Student: The target is an RHS repeat protein from Bacteroidales, possibly just one domain of it. Its sequence is: MSTLHYKYDEQGRKIKEITEYPVIGKSKVTVFSYKNNLLERKVEYDELGRKLTYTDYEYDETGLLTKETIRDPETSEVLRYSEYRNENGLNMEVMVYADLPTEKESIELRRITKSYDQNGNLLQLVSEELASSSSQSSFSESYEYI

The starting design is a 66-residue minibinder: EAEFAYIVLDALEFLRFFLSDDEYRELKERFIEIYEREGGGSEEAIRKAREVAMEFVRRVAERLRQ

Structure prediction before any mutation:
Amino acid sequence: MSTLHYKYDEQGRKIKEITEYPVIGKSKVTVFSYKNNLLERKVEYDELGRKLTYTDYEYDETGLLTKETIRDPETSEVLRYSEYRNENGLNMEVMVYADLPTEKESIELRRITKSYDQNGNLLQLVSEELASSSSQSSFSESYEYI
Amino acid sequence: EAEFAYIVLDALEFLRFFLSDDEYRELKERFIEIYEREGGGSEEAIRKAREVAMEFVRRVAERLRQ
């Protein structure tokens, strides 16, 4: 069982999310930071003020997301990042990478590709796990509009 | 390779909420040691990484049952 609370700034943007798990005596506070009215950073903390997750966001000149970086909460080193390829204002592809301290180079984890109709409605999303041949988390979704 | 990385990332992300700072550091050090001894693409490294992840999951599960 959990409860959720939200806090907003004067502009109506979510700046804090509080999740309580009373049965196990734990809680999580998520803090959202903005730059130029775009979400720049998300940090989760536990009840002791200790960081749990640490995520940065980057955008192109038109305000479309281009990169999401998840960092180790202890060291701030990159652990995982995603690159978004956008065309004509639509996200066409997301590549997800691991960038672990155990590895010298980034490792491709997942590719998400999208197709759209002529009106910009999403027609198909294909998510491919790029890990081992036992990839059980790959999927596709198709959408129908009336 | 990618499977070793998945195991490490999933474990770190899931267990961070439940582990103390010392336990989280221990988990990272266990994964680094496996990689250094076995190489990240080997089946043995993958097997050992799963064992370490499950060991820490069991510690957390037992602690929560109290």

Where does it sit?

Tutor: Its helices lie across the target's strands and neighbouring loops. The site mixes hydrophobic target residues, such as Leu52, Ile70, Leu79, Leu100 and Ile107, with charged ones, such as Arg50, Asp72, Glu74 and Arg80. Nothing here is measured; every structure and outcome is computed.

Student: Each variant makes swaps in the working design, our best binder so far. Should I expect Glu1Met/Tyr6Val to leave binding intact, or change it?

Tutor: Change it for the better, by prediction, so this becomes the working design. At the binder's tip, Glu1 only grazes the target, whereas Met1 rests against target Glu103 and Ile107. In the first helix, Val6 still touches target Leu109 but gives up tyrosine's hydrogen bond to that backbone and its contacts with Glu129 and Ala131. Replacing an acid near an acid with a greasy side chain plausibly helps, though neither swap is tested alone.

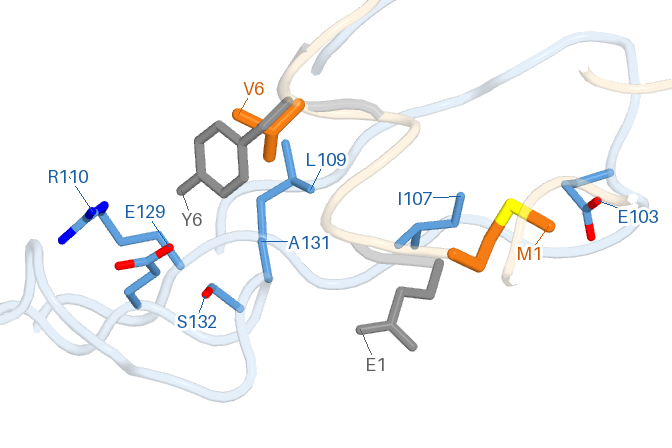
Glu1Met/Tyr6Val near target Glu103, Ile107, Leu109 and Glu129, with old side chains gray, new ones orange and target residues blue. Here and below, any dashes link polar atoms that lie close in one sampled model; some don't hold up in repeat predictions, and the text doesn't count them.

Student: Is Asp22Glu/Glu43Asp likely to harm binding?

Tutor: No, it is likely neutral, and we don't keep it. These positions, in the second and third helices, make no lasting target contact before or after, and both stay acidic.

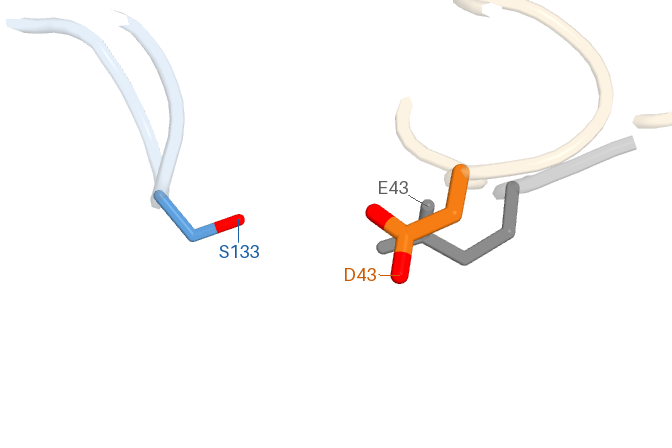
Glu43Asp, shown with target Ser133.

Student: Rate Asp21Arg/Tyr35His as a modification to binding.

Tutor: Very harmful, most likely. In the second helix, Asp21 forms a salt bridge with target Arg50; arginine pairs with target Glu74 instead. His35 preserves tyrosine's contacts with target Thr102 and Glu103, hydrogen bond included. Meanwhile, binder Tyr24 loses its hydrogen bond to target Asp72 and its contact with Pro73. I suspect the charge reversal unsettles this polar network, but cannot clear the histidine.

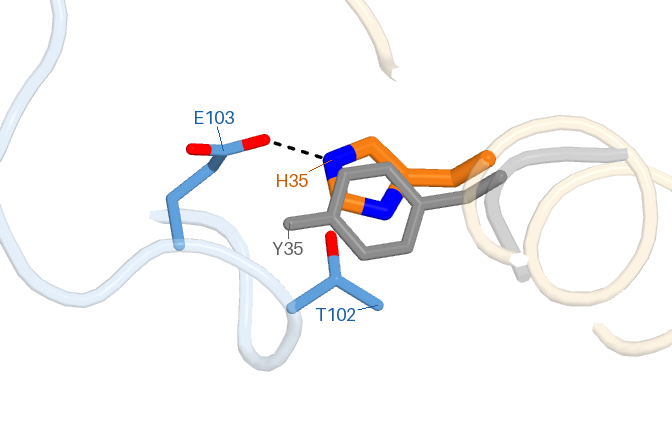
Tyr35His beside target Thr102 and Glu103.

Student: In the model, does Asp10Gln/Arg16Trp tighten or loosen the complex?

Tutor: It loosens it severely, leaving no reliable placement for the binder. In the first helix, Asp10 pairs with target Arg80, while Arg16 lies along target Arg50, Leu52 and Pro73 and hydrogen-bonds to the backbone of Lys51. Glutamine lacks the charge, and rigid tryptophan may not fit where flexible arginine does. Either could be responsible.

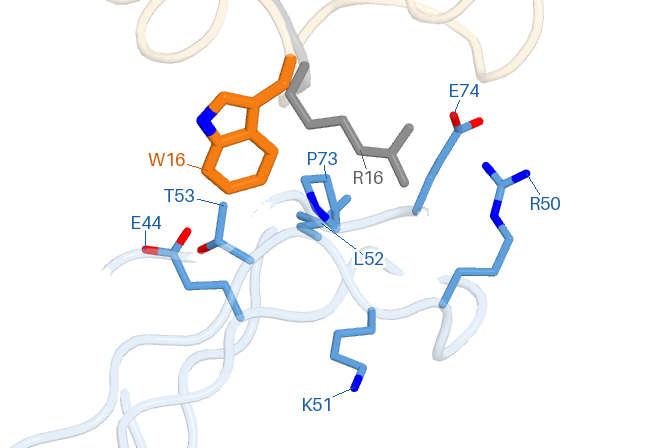
Arg16Trp among target Arg50, Lys51, Leu52 and Pro73.

Student: Should I expect Val6Arg/Ala11Ser to change binding?

Tutor: It should leave it about intact, so the working design stands. Arg6 trades valine's contact with target Leu109 for a salt bridge with Glu129, perhaps an even exchange. Position 11 has no regular target partner either way.

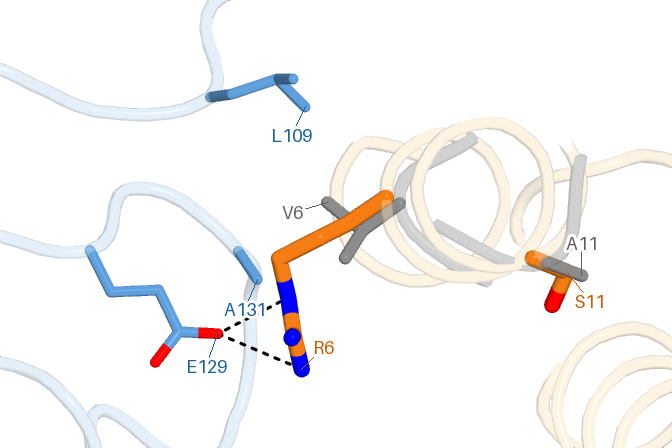
Val6Arg/Ala11Ser, shown with target Leu109, Glu129 and Ala131.

Student: Is Val6Arg/Ile34Val likely to be harmful?

Tutor: No, likely neutral, and it isn't adopted. Arg6 again pairs with target Glu129, and position 34, in the second helix, stays out of contact. Binder Glu3 now approaches the like-charged Glu129, and binder Leu9 loses target Leu100, which may offset any gain.

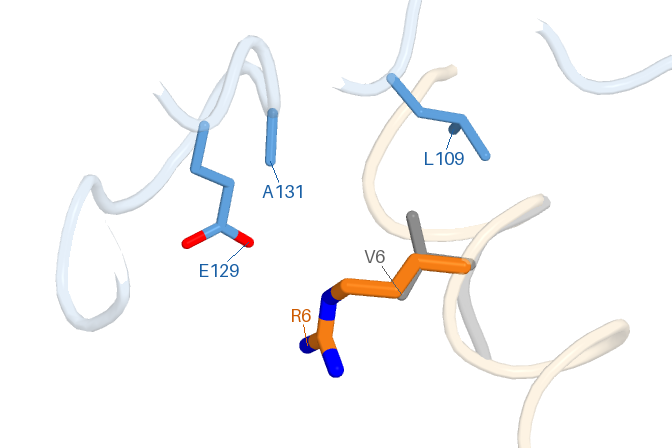
Val6Arg near target Leu109, Glu129 and Ala131.

Student: How would you rate Leu9Val/Glu13Ile?

Tutor: Beneficial, most likely, and we carry both swaps forward. In the first helix, the smaller Val9 keeps target Leu79 and Arg80 but lets go of Ala98 and Leu100. Ile13 replaces a salt bridge to target Arg80 with hydrophobic contact to Ile70. Binder Ala5 also gains target Ile107, and Val8 gains Leu100. Together, the swaps may let the helix settle better on this greasy surface.

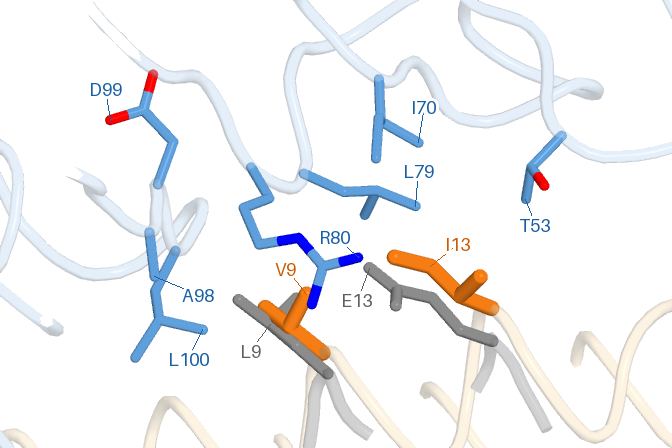
Leu9Val/Glu13Ile facing target Ile70, Leu79, Arg80 and Leu100.

Student: Does Phe17Leu/Tyr24Leu tighten or loosen the modelled complex?

Tutor: It loosens it greatly. Binder Phe17 nestles among target Tyr21, Lys26, Ser27, Lys28, Asp46 and Leu52; leucine no longer reaches Ser27 or Lys28. Binder Tyr24 hydrogen-bonds to target Asp72 and leans on Pro73 and Glu74, all of which Leu24 loses. Binder Arg16 shifts partners too, and binder Lys28 loses its salt bridge to target Glu74. Leucine seems a poor substitute for at least one of these rings.

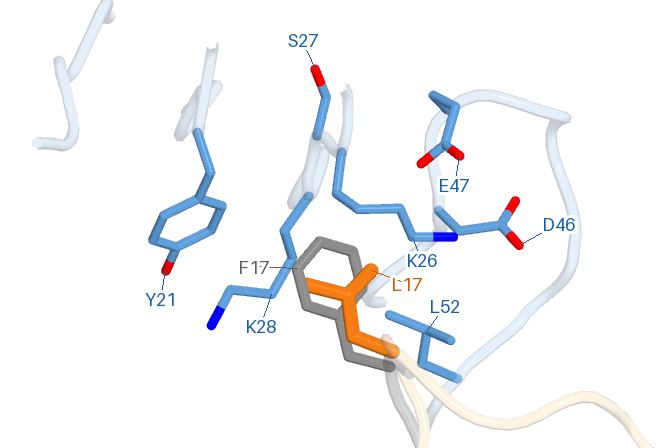
Phe17Leu among target Tyr21, Lys26, Ser27, Lys28, Asp46 and Leu52.

Student: Would Ile13Gln/Leu64Ile leave binding intact, or change it?

Tutor: Change it for the worse, the prediction says. Gln13 hydrogen-bonds to target Arg80 but abandons Ile70. In the third helix, position 64 touches target Ile24 with either side chain. That points tentatively to position 13, where a hydrogen bond may not repay lost hydrophobic contact.

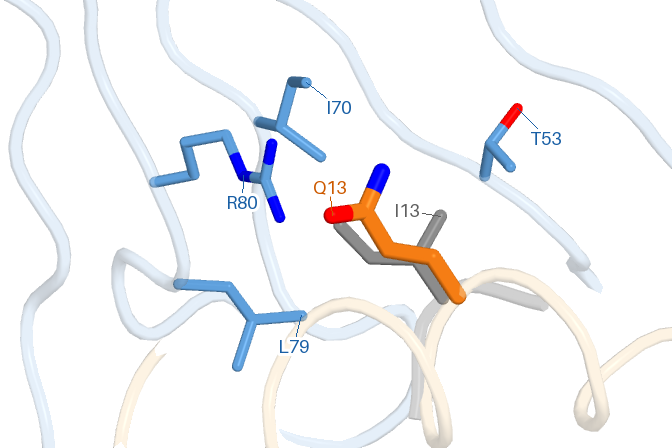
Ile13Gln near target Thr53, Ile70, Leu79 and Arg80.

Student: Is Val8Phe/Asp21Glu likely to hurt?

Tutor: No, it is likely neutral, and we leave it behind. Phe8 keeps target Leu100 and adds Pro101. Glu21 still touches target Arg50 but loses the salt bridge. Binder Arg16 gains a salt bridge to target Glu74, while binder Tyr24 loses Pro73. Gains and losses may roughly cancel.

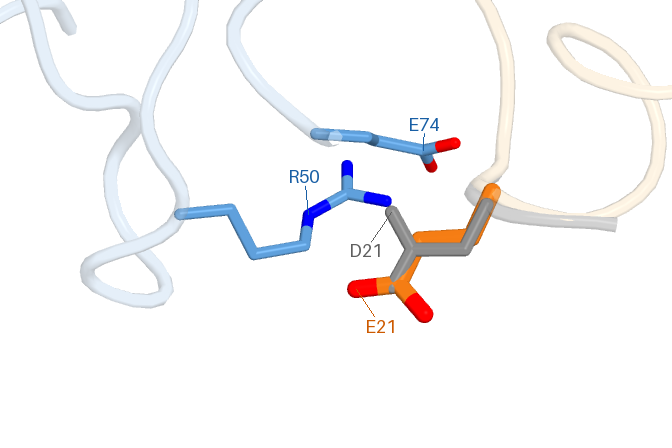
Asp21Glu beside target Arg50 and Glu74.

Student: Rate Val6Arg/Ile34Val on the current working design, which carries Val9 and Ile13.

Tutor: Beneficial, most likely, and both swaps are adopted. Arg6 now only brushes target Leu109 and Glu129, and Val34 has no steady contact, so their own contacts don't explain the gain. Elsewhere, binder Ile13 picks up target Arg80, and binder Arg16 picks up Thr53. The same pair looked neutral earlier, so its effect appears to depend on the rest of the binder.

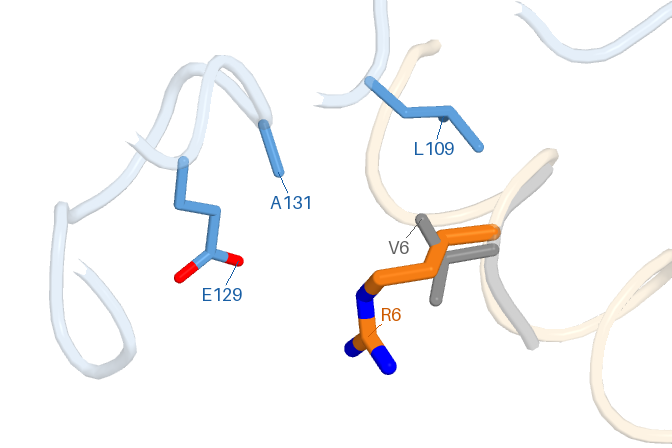
Val6Arg, shown with target Leu109, Glu129 and Ala131.

Student: In the model, does Met1Glu/Glu29Arg tighten or loosen the complex?

Tutor: It loosens it. Glu1 gives up methionine's hold on target Glu103 and scarcely reaches Ile107. Binder Tyr35 also loses Glu103, and binder Phe4 loses target Leu100. Position 29 makes no sustained contact either way. This fits a preference for methionine at the tip, without isolating it.

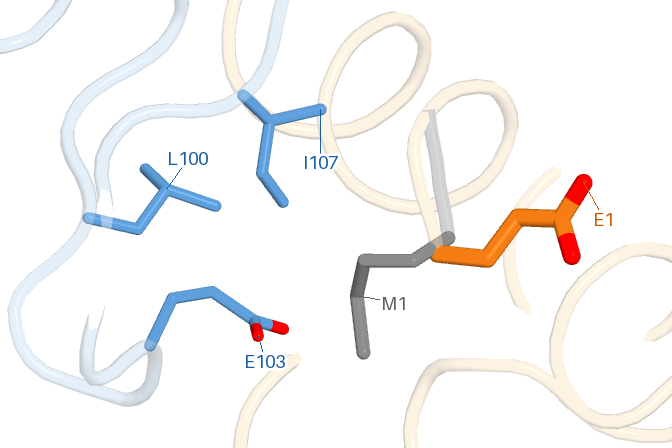
Met1Glu near target Leu100, Glu103 and Ile107.

Student: Should I expect Asp10Glu/Phe17Val to change binding?

Tutor: Yes, for the worse, by prediction. Glu10 keeps its charge but loses the salt bridge to target Arg80. Val17 retains only target Leu52 from phenylalanine's pocket, and its backbone hydrogen bond to Lys26 goes too. Valine is probably too small, and the longer acid may be poorly aligned.

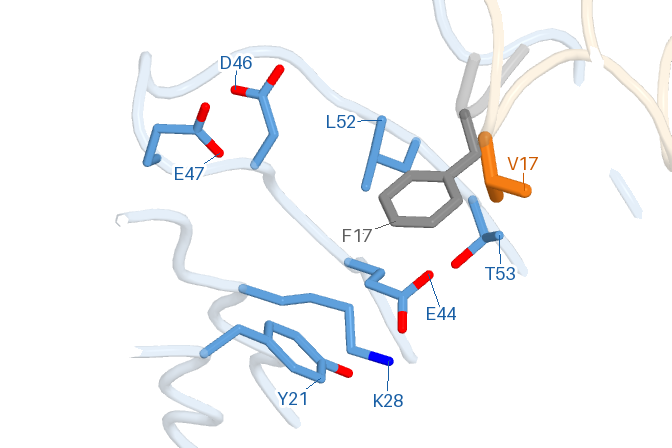
Phe17Val among target Tyr21, Lys28, Asp46 and Leu52.

Student: Is Ile13Glu/Asp22Glu likely to be harmful?

Tutor: Yes, likely harmful, even though Glu13 touches target Ile70 and restores the salt bridge to Arg80. Position 22 remains out of contact, and its swap was part of a neutral variant earlier. I infer that a charge at 13 costs more to strip of water than the salt bridge returns.

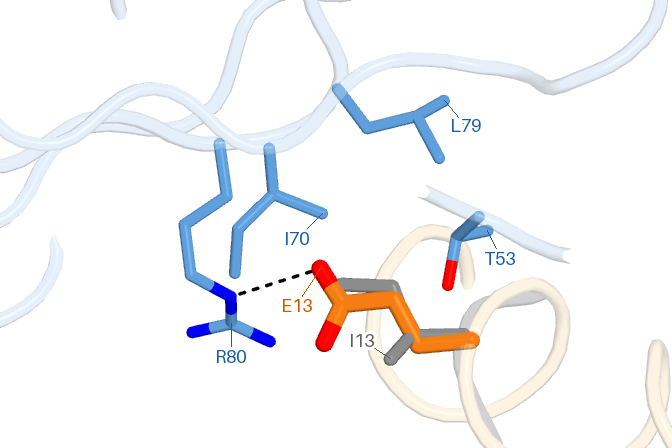
Ile13Glu near target Ile70, Leu79 and Arg80.

Student: What is your rating of Ala5Glu/Leu19Gln?

Tutor: Very harmful, most likely, with no dependable bound arrangement. Binder Ala5 sits against target Leu100 and Ile107, a hydrophobic spot ill suited to a larger, charged residue. Binder Leu19, in the loop after the first helix, hydrogen-bonds to target Arg50 through its backbone. Glutamine could do that too, but might disturb the loop, so the blame is unsettled.

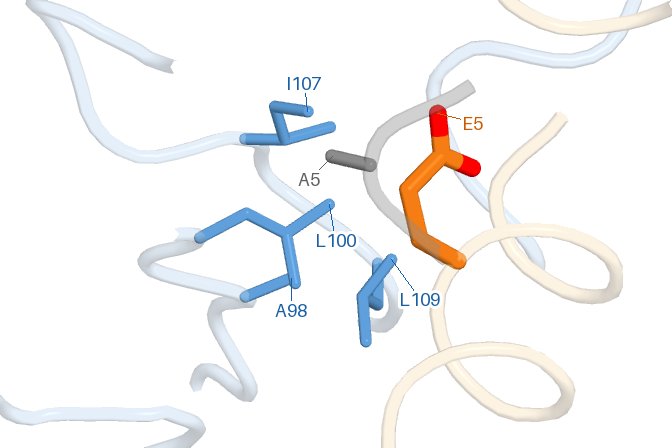
Ala5Glu facing target Ala98, Leu100, Ile107 and Leu109.

Student: Does Ala2Trp/Ile13Val tighten or loosen the computed complex?

Tutor: It loosens it sharply. Trp2 keeps alanine's contact with target Ala131 and adds Ile107, but the shorter Val13 makes only glancing contact with target Ile70 and Arg80. Valine may leave a gap, or tryptophan's bulk may displace the helix.

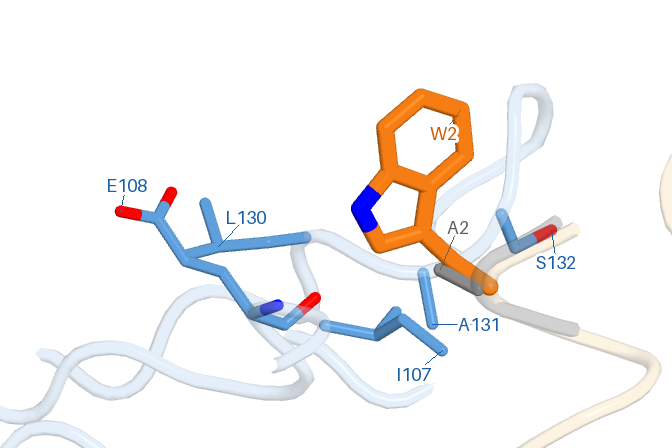
Ala2Trp near target Ile107, Ala131 and Ser132.

Student: Should Ile13Leu/Tyr35Phe leave binding intact, or change it?

Tutor: Change it for the worse, in the prediction. Leu13 meets target Leu79 instead of Ile70 and Arg80, and binder Arg16 loses target Thr53. Phe35 stays against target Thr102 and Glu103 but lacks the hydroxyl that hydrogen-bonds to Glu103. Branching at 13, the missing hydroxyl, or both could matter.

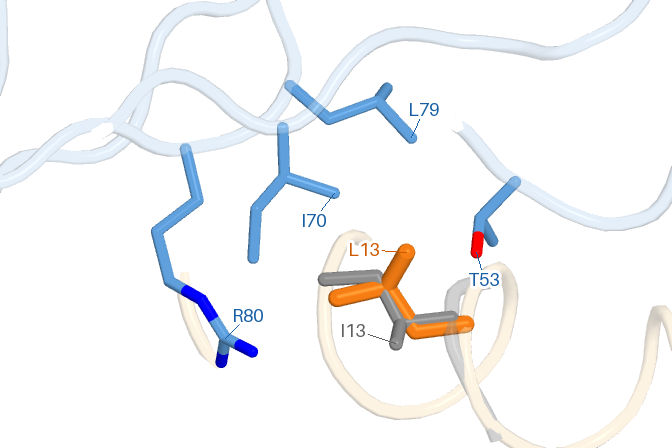
Ile13Leu near target Thr53, Ile70, Leu79 and Arg80.

Student: Which design comes out best overall?

Tutor: The one differing from the start by Glu1Met/Tyr6Arg/Leu9Val/Glu13Ile/Ile34Val. It is predicted to bind far better, with a confidently modelled interface: MAEFARIVVDALIFLRFFLSDDEYRELKERFIEVYEREGGGSEEAIRKAREVAMEFVRRVAERLRQ

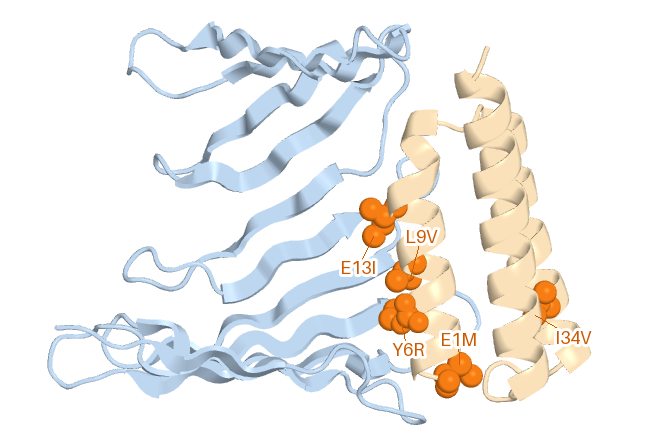
The final complex, with the target pale blue, the binder pale orange and side chains that differ from the start as orange spheres.

Student: So what does this target want from a binder?

Tutor: The predictions favor a first helix with a closely fitted hydrophobic face: Met1 and a small Ala5 by target Ile107, Val9 by Leu79, Ile13 by Ile70, and aromatic Phe17 in the pocket around Tyr21 and Leu52. They also favor keeping the binder's polar anchors: Asp10 for target Arg80, Arg16 along the Arg50 loop, Asp21 for Arg50 itself, Tyr24 for Asp72, Arg25 and Lys28 for Glu74, and Tyr35 for Glu103. Binder positions 6 and 8 seem more tolerant.

Since the swaps come in pairs, individual blame is inferred. Still, the predictions argue against acids at binder positions 1 and 5, tryptophan at 2 or 16, polar or differently shaped side chains at 13, smaller ones at 17, and reversed charge at 21. Here a snug fit appears to matter more than an added salt bridge.